User: The target is peptidyl-prolyl cis-trans isomerase.

Target sequence: MSNEKMTFHLDTGDVEIKLRPDLAPNHVARITELAAEGFYDGVVFHRVIAGFMAQGGDPTGTGMSGSDKPDLDQEFSKEPHVEGTCSMARTMDPNSANSQFFICLDDAGFLDGQYTVWGEVTSGMEAVHALPKGEPPAQPGAIKSVTLG

Starting binder: QNLRRVERTLVLEAPKEYGEEARKLLLFLKGLGEFPGFELKITEETEEIVRFRVTVSAEVDEEELEEMEDEMDEYMEDMEEEFEKFLEKLRQ

Predicted structure:
């Protein structure tokens, strides 16, 4: 049996993610807790850069906010950032991750060891690639809901 | 209104072959800052290097000036440190 998984039901299609608690147990716990609470329902991808990554997880859609839970300490690993890698956004402080995350659209090895990888897309990358581009996009794509398991 | 303009500029340089990765890193780090003004420019590009200029700016009340300056200084130090880590990985 594979590790636990979750599915983001995006405007653009479903994205299945294999969770990696072996790499980032506290980040996986945070993401799944927020998903179970409906925190990500309706949240847009407010920053999508073609050939690089799609970022979301801020319920205000501005990039300025997160959850009311405490920030997470880093869980950096040697897992490479490649297409489909799910990793955690943070400020310049390595111990400032909260709820925002990004999904890599291509190799981003310059991020390796400095951002916490918590999952990998196993199905539905076409839906991630189809997300509207921009910072912010004119009409951002959104997570409609999240299914755990 | 006693608004004061504050800005800070940082010049960074990478080998030409890693110029696109360096640009992506700096754009990613832009999203980690909370400054209304952010500008990234390539100021020089040769066969050996790409040089970048990063400018952050804001207009704040006079009583907030020192705090904003401290925040900008810290951000620029952090950005420079992240860029140096990037360059060090290239040497590995």
């Amino acid at each position: 049996m594979s590790n636990e998984k979750m599915t983001f039901h995006l405007d653009t299609g479903d994205v299945e993610i294999k969770l990696r608690p072996d790499l980032a147990p506290n980040h996986v716990a945070r993401i799944t807790e927020l998903a179970a609470e409906g925190f990500y329902d309706g949240v847009v991808f407010h920053r999508v850069i073609a050939g690089f990554m799609a970022q979301g997880g801020d319920p205000t859609g501005t990039g300025m906010s997160g959850s009311d839970k405490p920030d997470l300490d880093q869980e950096f690993s040697k897992e490479p950032h490649v297409e489909g890698t799910c990793s955690m956004a943070r400020t310049m402080d390595p111990n400032s991750a909260n709820s925002q995350f990004f999904i890599c659209l291509d190799d981003a090895g310059f991020l390796d060891g400095q951002y916490t990888v918590w999952g990998e897309v196993t199905s539905g990358m076409e839906a991630v690639h189809a997300l509207p581009k921009g910072e912010p996009p004119a009409q951002p794509g959104a997570i409609k809901s999240v299914t755990l398991g | 209104q006693n608004l004061r303009r504050v800005e800070r500029t940082l010049v960074l340089e990478a080998p030409k072959e890693y110029g696109e990765e360096a640009r992506k890193l700096l754009l990613f780090l832009k999203g980690l800052g909370e400054f209304p003004g952010f500008e990234l420019k390539i100021t020089e590009e040769t066969e050996e290097i790409v040089r970048f200029r990063v400018t952050v700016s804001a207009e704040v009340d006079e009583e907030e000036l020192e705090e904003m300056e401290d925040e900008m200084d810290e951000y620029m130090e952090d950005m420079e440190e992240e860029f140096e880590k990037f360059l060090e990985k290239l040497r590995q």

All structures and outcomes here are computed predictions, unconfirmed by experiment.

Do aspartate in place of the binder's Leu27 and tyrosine in place of Phe28 leave binding intact?

Expert: No, predicted binding is severely impaired. Originally, Leu27's backbone hydrogen-bonds to target Arg47, and Phe28, also in the first helix, fills a pocket of target Phe52, Met53, Phe102, Leu111 and Tyr115. The variant cannot be placed reliably, so a penalty for added polarity is only a guess.

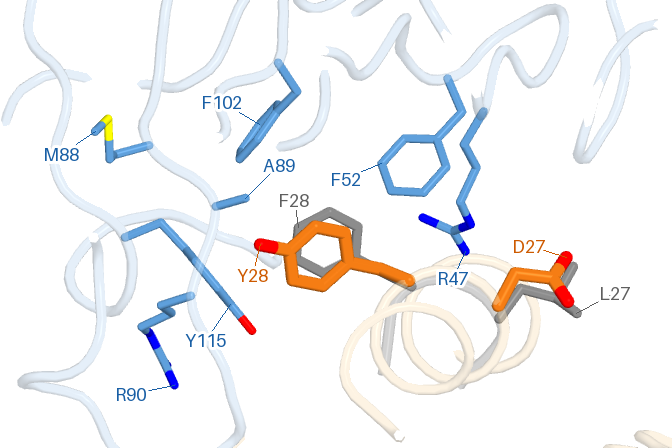
Changes to Asp27 and Tyr28 near target Arg47, Phe52 and Phe102, with old side chains gray, new ones orange and target residues blue. Only one of the repeated predictions is pictured each time, with dashes for its possible hydrogen bonds; a bond that most other predictions lack is treated as absent in the text.

User: True or false: aspartate in place of Glu21, alanine in place of Leu32 and arginine in place of Lys85 hardly affect binding.

Expert: False; predicted binding improves, making this the current lead. Ala32 lies against target Thr91 and Met92, where leucine met Arg90 and Thr91. Asp21 keeps the contact with target Phe110, and position 85 still grazes target Gln114. A small residue at 32 may suit that target loop, but no change is isolated.

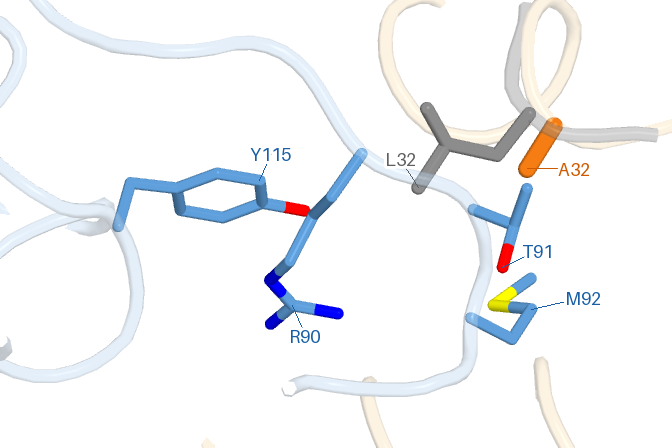
Alanine in place of Leu32, with target Arg90, Thr91 and Met92.

User: Do tyrosine in place of Lys24, asparagine in place of Lys30 and leucine in place of Lys89 tighten or loosen the modelled complex?

Expert: They loosen it. Lys24 and Lys89 no longer hydrogen-bond to the backbones of target Gly51 and Asp112, and Lys30's salt bridge to target Glu135 disappears. New contacts, including Tyr24 against target Ile49, apparently cannot compensate.

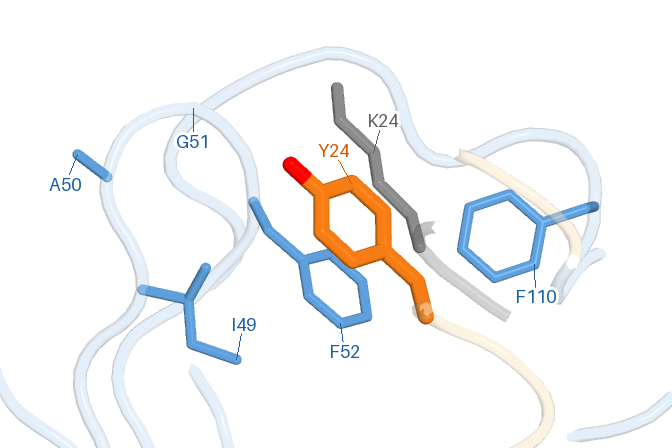
Tyrosine in place of Lys24, with target Ile49, Gly51, Phe52 and Phe110.

User: With isoleucine in place of Leu29, which way would binding move?

Expert: Sharply downward, the prediction says. Either residue touches target Met92, though Ala32 loses that contact and binder Glu82 gains a salt bridge to target Arg90. These shifts do not readily explain so large a drop.

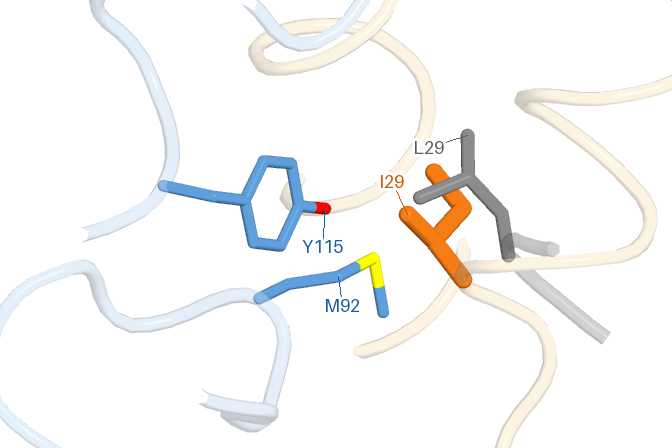
Isoleucine in place of Leu29, with target Met92 and Tyr115.

User: Is binding preserved with tryptophan in place of Asp21 and glycine in place of Leu29?

Expert: No, it is predicted to be far weaker. Trp21 reaches target Gly109 as well as Phe110, but Gly29 lets go of target Met92, and Lys30's salt bridge breaks. Glycine may also destabilize the helix.

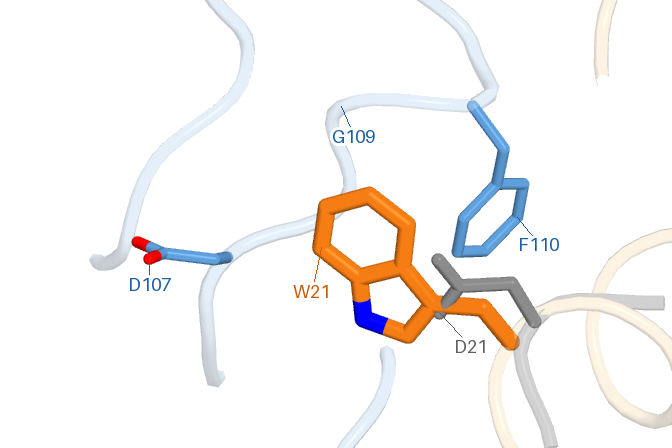
Tryptophan in place of Asp21, with target Gly109 and Phe110.

User: True or false: arginine in place of Phe28, isoleucine in place of Ala32 and alanine in place of Lys89 make little difference.

Expert: False; computed binding deteriorates greatly. Arg28 hydrogen-bonds to target Gln55 but brings positive charge into the hydrophobic pocket near target Arg47, a plausible cost. Meanwhile, Ile32 shifts from target Met92 toward Ala89, Arg90 and Gln100, and the binder's Ala89 loses the bond to target Asp112.

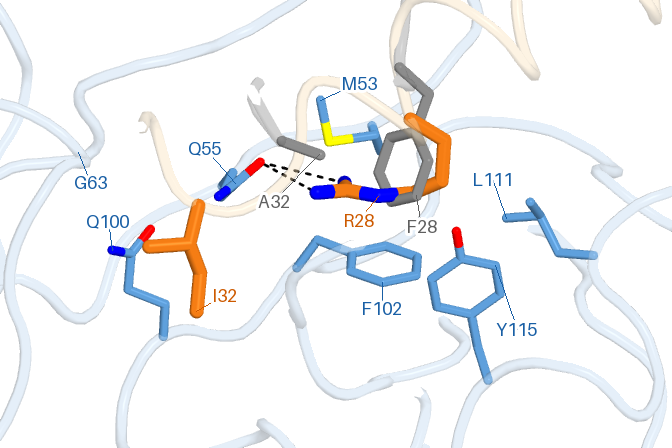
Changes to Arg28 and Ile32, with target Gln55, Gln100 and Phe102.

User: Does tryptophan in place of Gly33 tighten or loosen the complex?

Expert: It greatly loosens the modelled complex. This loop glycine has no lasting target contact. Tryptophan settles on target Thr91 and Met92, while binder Leu29 and Ala32 lose their hold there, suggesting that it crowds them out.

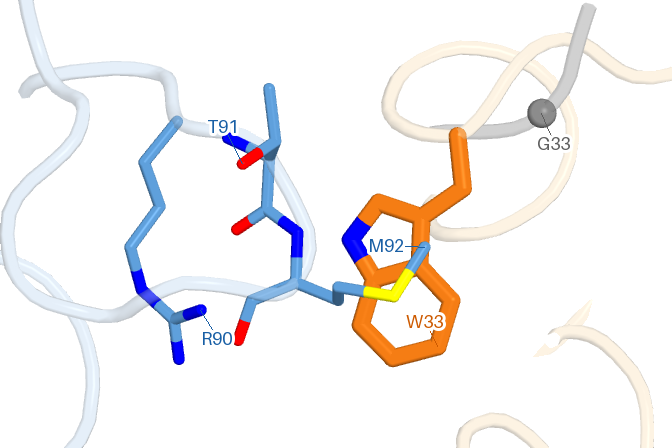
Tryptophan in place of Gly33, with target Thr91 and Met92.

User: Where would arginine in place of Lys24 and glutamate in place of Lys30 take binding?

Expert: Far downward, by prediction. Arg24 keeps the bond to target Gly51 but leaves target Phe52. Glu30 pairs with target Arg47, yet sits near the negative target Glu135, probably turning an attraction into repulsion.

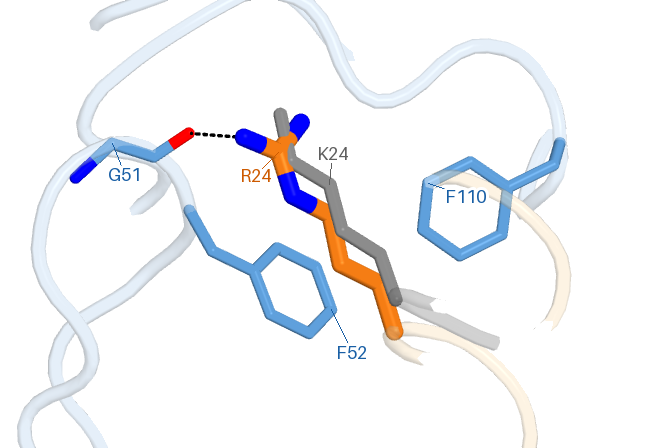
Arginine in place of Lys24, with target Gly51, Phe52 and Phe110.

User: Does tyrosine in place of Lys30 leave binding intact?

Expert: No, predicted binding weakens. Tyrosine finds no stable partner to replace the salt bridge with target Glu135. Phe28's backbone bond to target Arg47 and Ala32's contact with target Met92 also vanish, so lysine may help seat the helix.

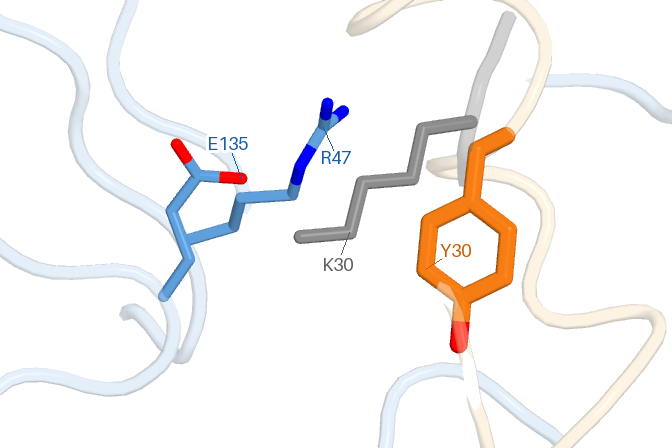
Tyrosine in place of Lys30, with target Arg47 and Glu135.

User: True or false: threonine in place of Leu29 changes binding very little.

Expert: False; modelled binding declines, although binder Glu82 gains a hydrogen bond to target Tyr115. Threonine still touches target Met92. Like isoleucine, it branches close to the backbone, which may fit poorly in this version of the helix.

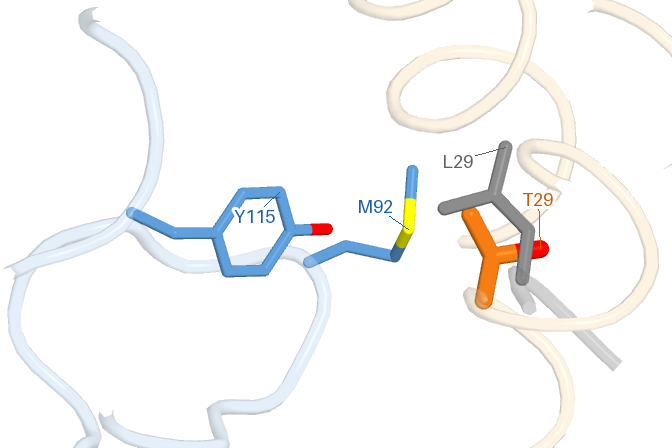
Threonine in place of Leu29, with target Met92 and Tyr115.

User: Do methionine in place of Phe28 and isoleucine in place of Leu29 tighten or loosen the complex?

Expert: They tighten the modelled complex, and this variant becomes the current lead. Met28 touches the same pocket residues as phenylalanine. The backbones of binder Gly31 and Ala32 gain hydrogen bonds to target Gln55 and Arg90, although Lys30's salt bridge and position 28's bond to target Arg47 go. Since Ile29 alone is harmful, flexible methionine may let the helix settle in a way that accommodates it.

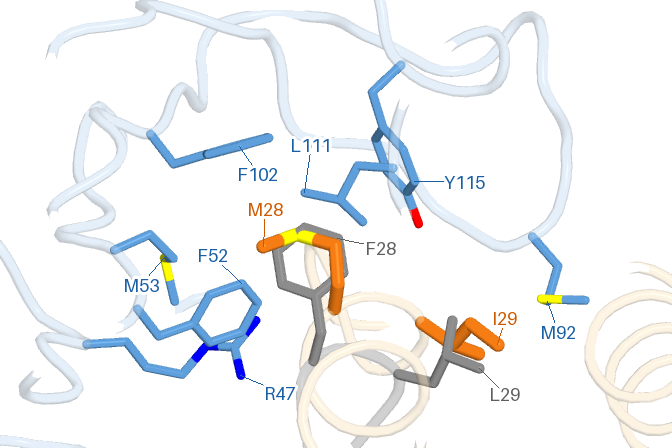
Changes to Met28 and Ile29, with target Phe52, Met53, Met92 and Phe102.

User: If the current lead acquires valine in place of Lys24, which way does binding move?

Expert: Steeply downward in the prediction. Valine still touches target Phe52 and Phe110, but its short, nonpolar side chain cannot hydrogen-bond to target Gly51. Binder Leu25 also loses target Phe110, and Met28 loses target Met53. Lysine's combination of reach and a charged tip seems useful here.

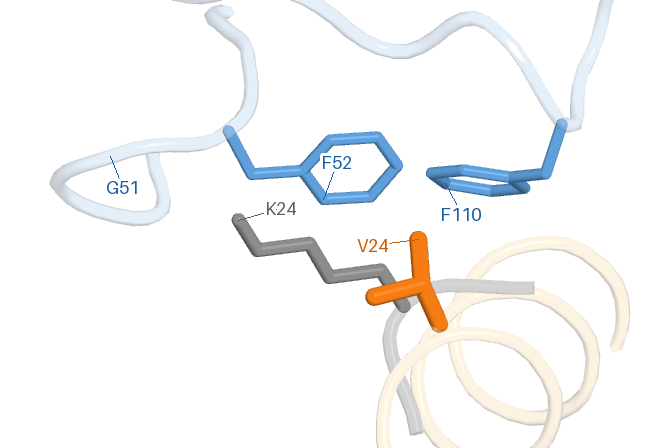
Valine in place of Lys24, with target Gly51, Phe52 and Phe110.

User: Is binding preserved with glycine in place of Leu27, serine in place of Glu82 and asparagine in place of Lys89?

Expert: No, expected binding falls sharply. Gly27 keeps the backbone bond to target Arg47 but cannot cover target Ile49, and Gly31's bond disappears. In the second helix, Ser82 trades target Met92 for a hydrogen bond to target Gln114, and Asn89 bonds to target Asp112. Lost packing may outweigh these gains.

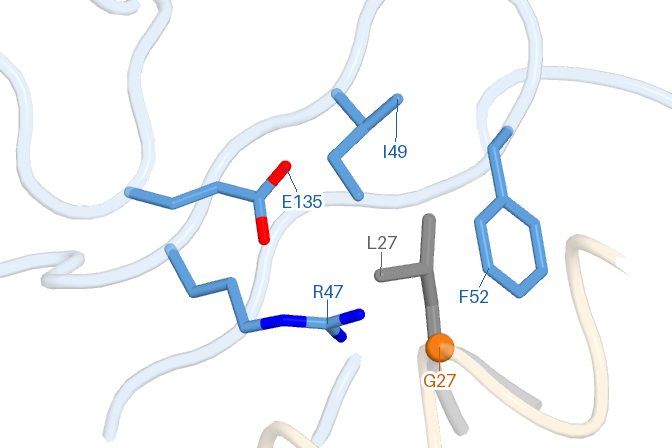
Glycine in place of Leu27, with target Arg47 and Ile49.

User: True or false: leucine in place of Arg5, phenylalanine in place of Met28 and glutamate in place of Asp78 hardly matter.

Expert: False; predicted binding is far worse. Position 5 makes no lasting contact, and Glu78 meets target Met92. Phe28 refills the pocket and Lys30's salt bridge returns, but the backbone bonds from Gly31 and Ala32 break. This again suggests that Phe28 and Ile29 pair badly, though the other changes could contribute.

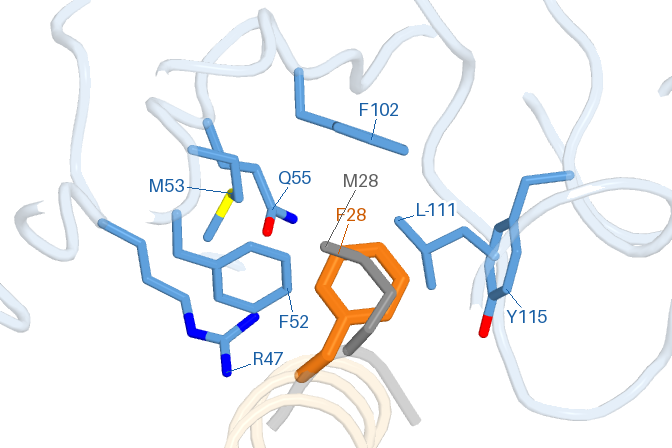
Phenylalanine in place of Met28, with target Arg47, Phe52, Gln55 and Phe102.

User: Does tyrosine in place of Leu25 tighten or loosen the complex?

Expert: It tightens the computed complex and is carried forward. Tyr25 keeps the first helix against target Phe110 and adds a hydrogen bond to target Gln114, so a ring with a polar tip seems to suit this spot. Lys30 regains its salt bridge and binder Met79 reaches target Met92, while Ala32 loses its bond to target Arg90.

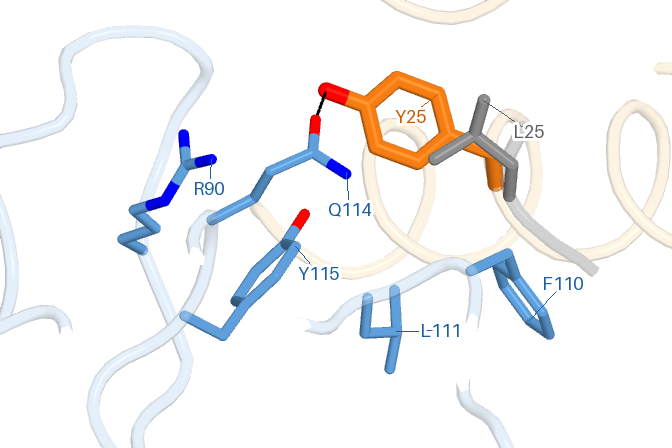
Tyrosine in place of Leu25, with target Phe110 and Gln114.

User: Which design is best overall?

Expert: That variant, predicted to bind far better than the start. It carries Asp21, Tyr25, Met28, Ile29, Ala32 and Arg85.

Final sequence: QNLRRVERTLVLEAPKEYGEDARKYLLMIKGAGEFPGFELKITEETEEIVRFRVTVSAEVDEEELEEMEDEMDEYMEDMEEEFERFLEKLRQ

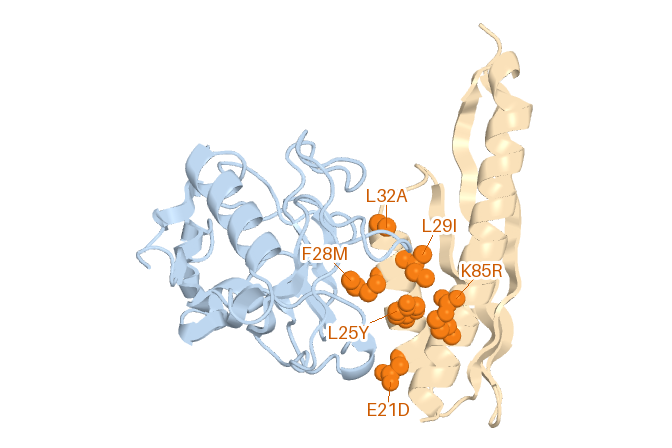
The final complex, with the target pale blue, the binder pale orange and side chains that differ from the start as orange spheres.

User: What does this target want from a binder?

Expert: The predictions favor a helix that places a hydrophobic residue at 28 in the pocket around target Phe52 and Phe102, preferably methionine paired with Ile29 against target Met92. Around that anchor they favor Lys24 along target Phe52, Tyr25 between target Phe110 and Gln114, Leu27 on target Ile49, positive Lys30 near target Glu135, and small residues at 32 and 33. The second helix adds hydrophobic cover, with Tyr75 and Met79 on target Met92, and Phe86 and Leu90 on target Phe110.

They disfavor valine at 24, tyrosine at 30, tryptophan at 33, and isoleucine or threonine at 29 beside Phe28. Charge at 28, negative charge at 27 or 30, and glycine at 27 or 29 also look unfavorable, though these appear only alongside other changes.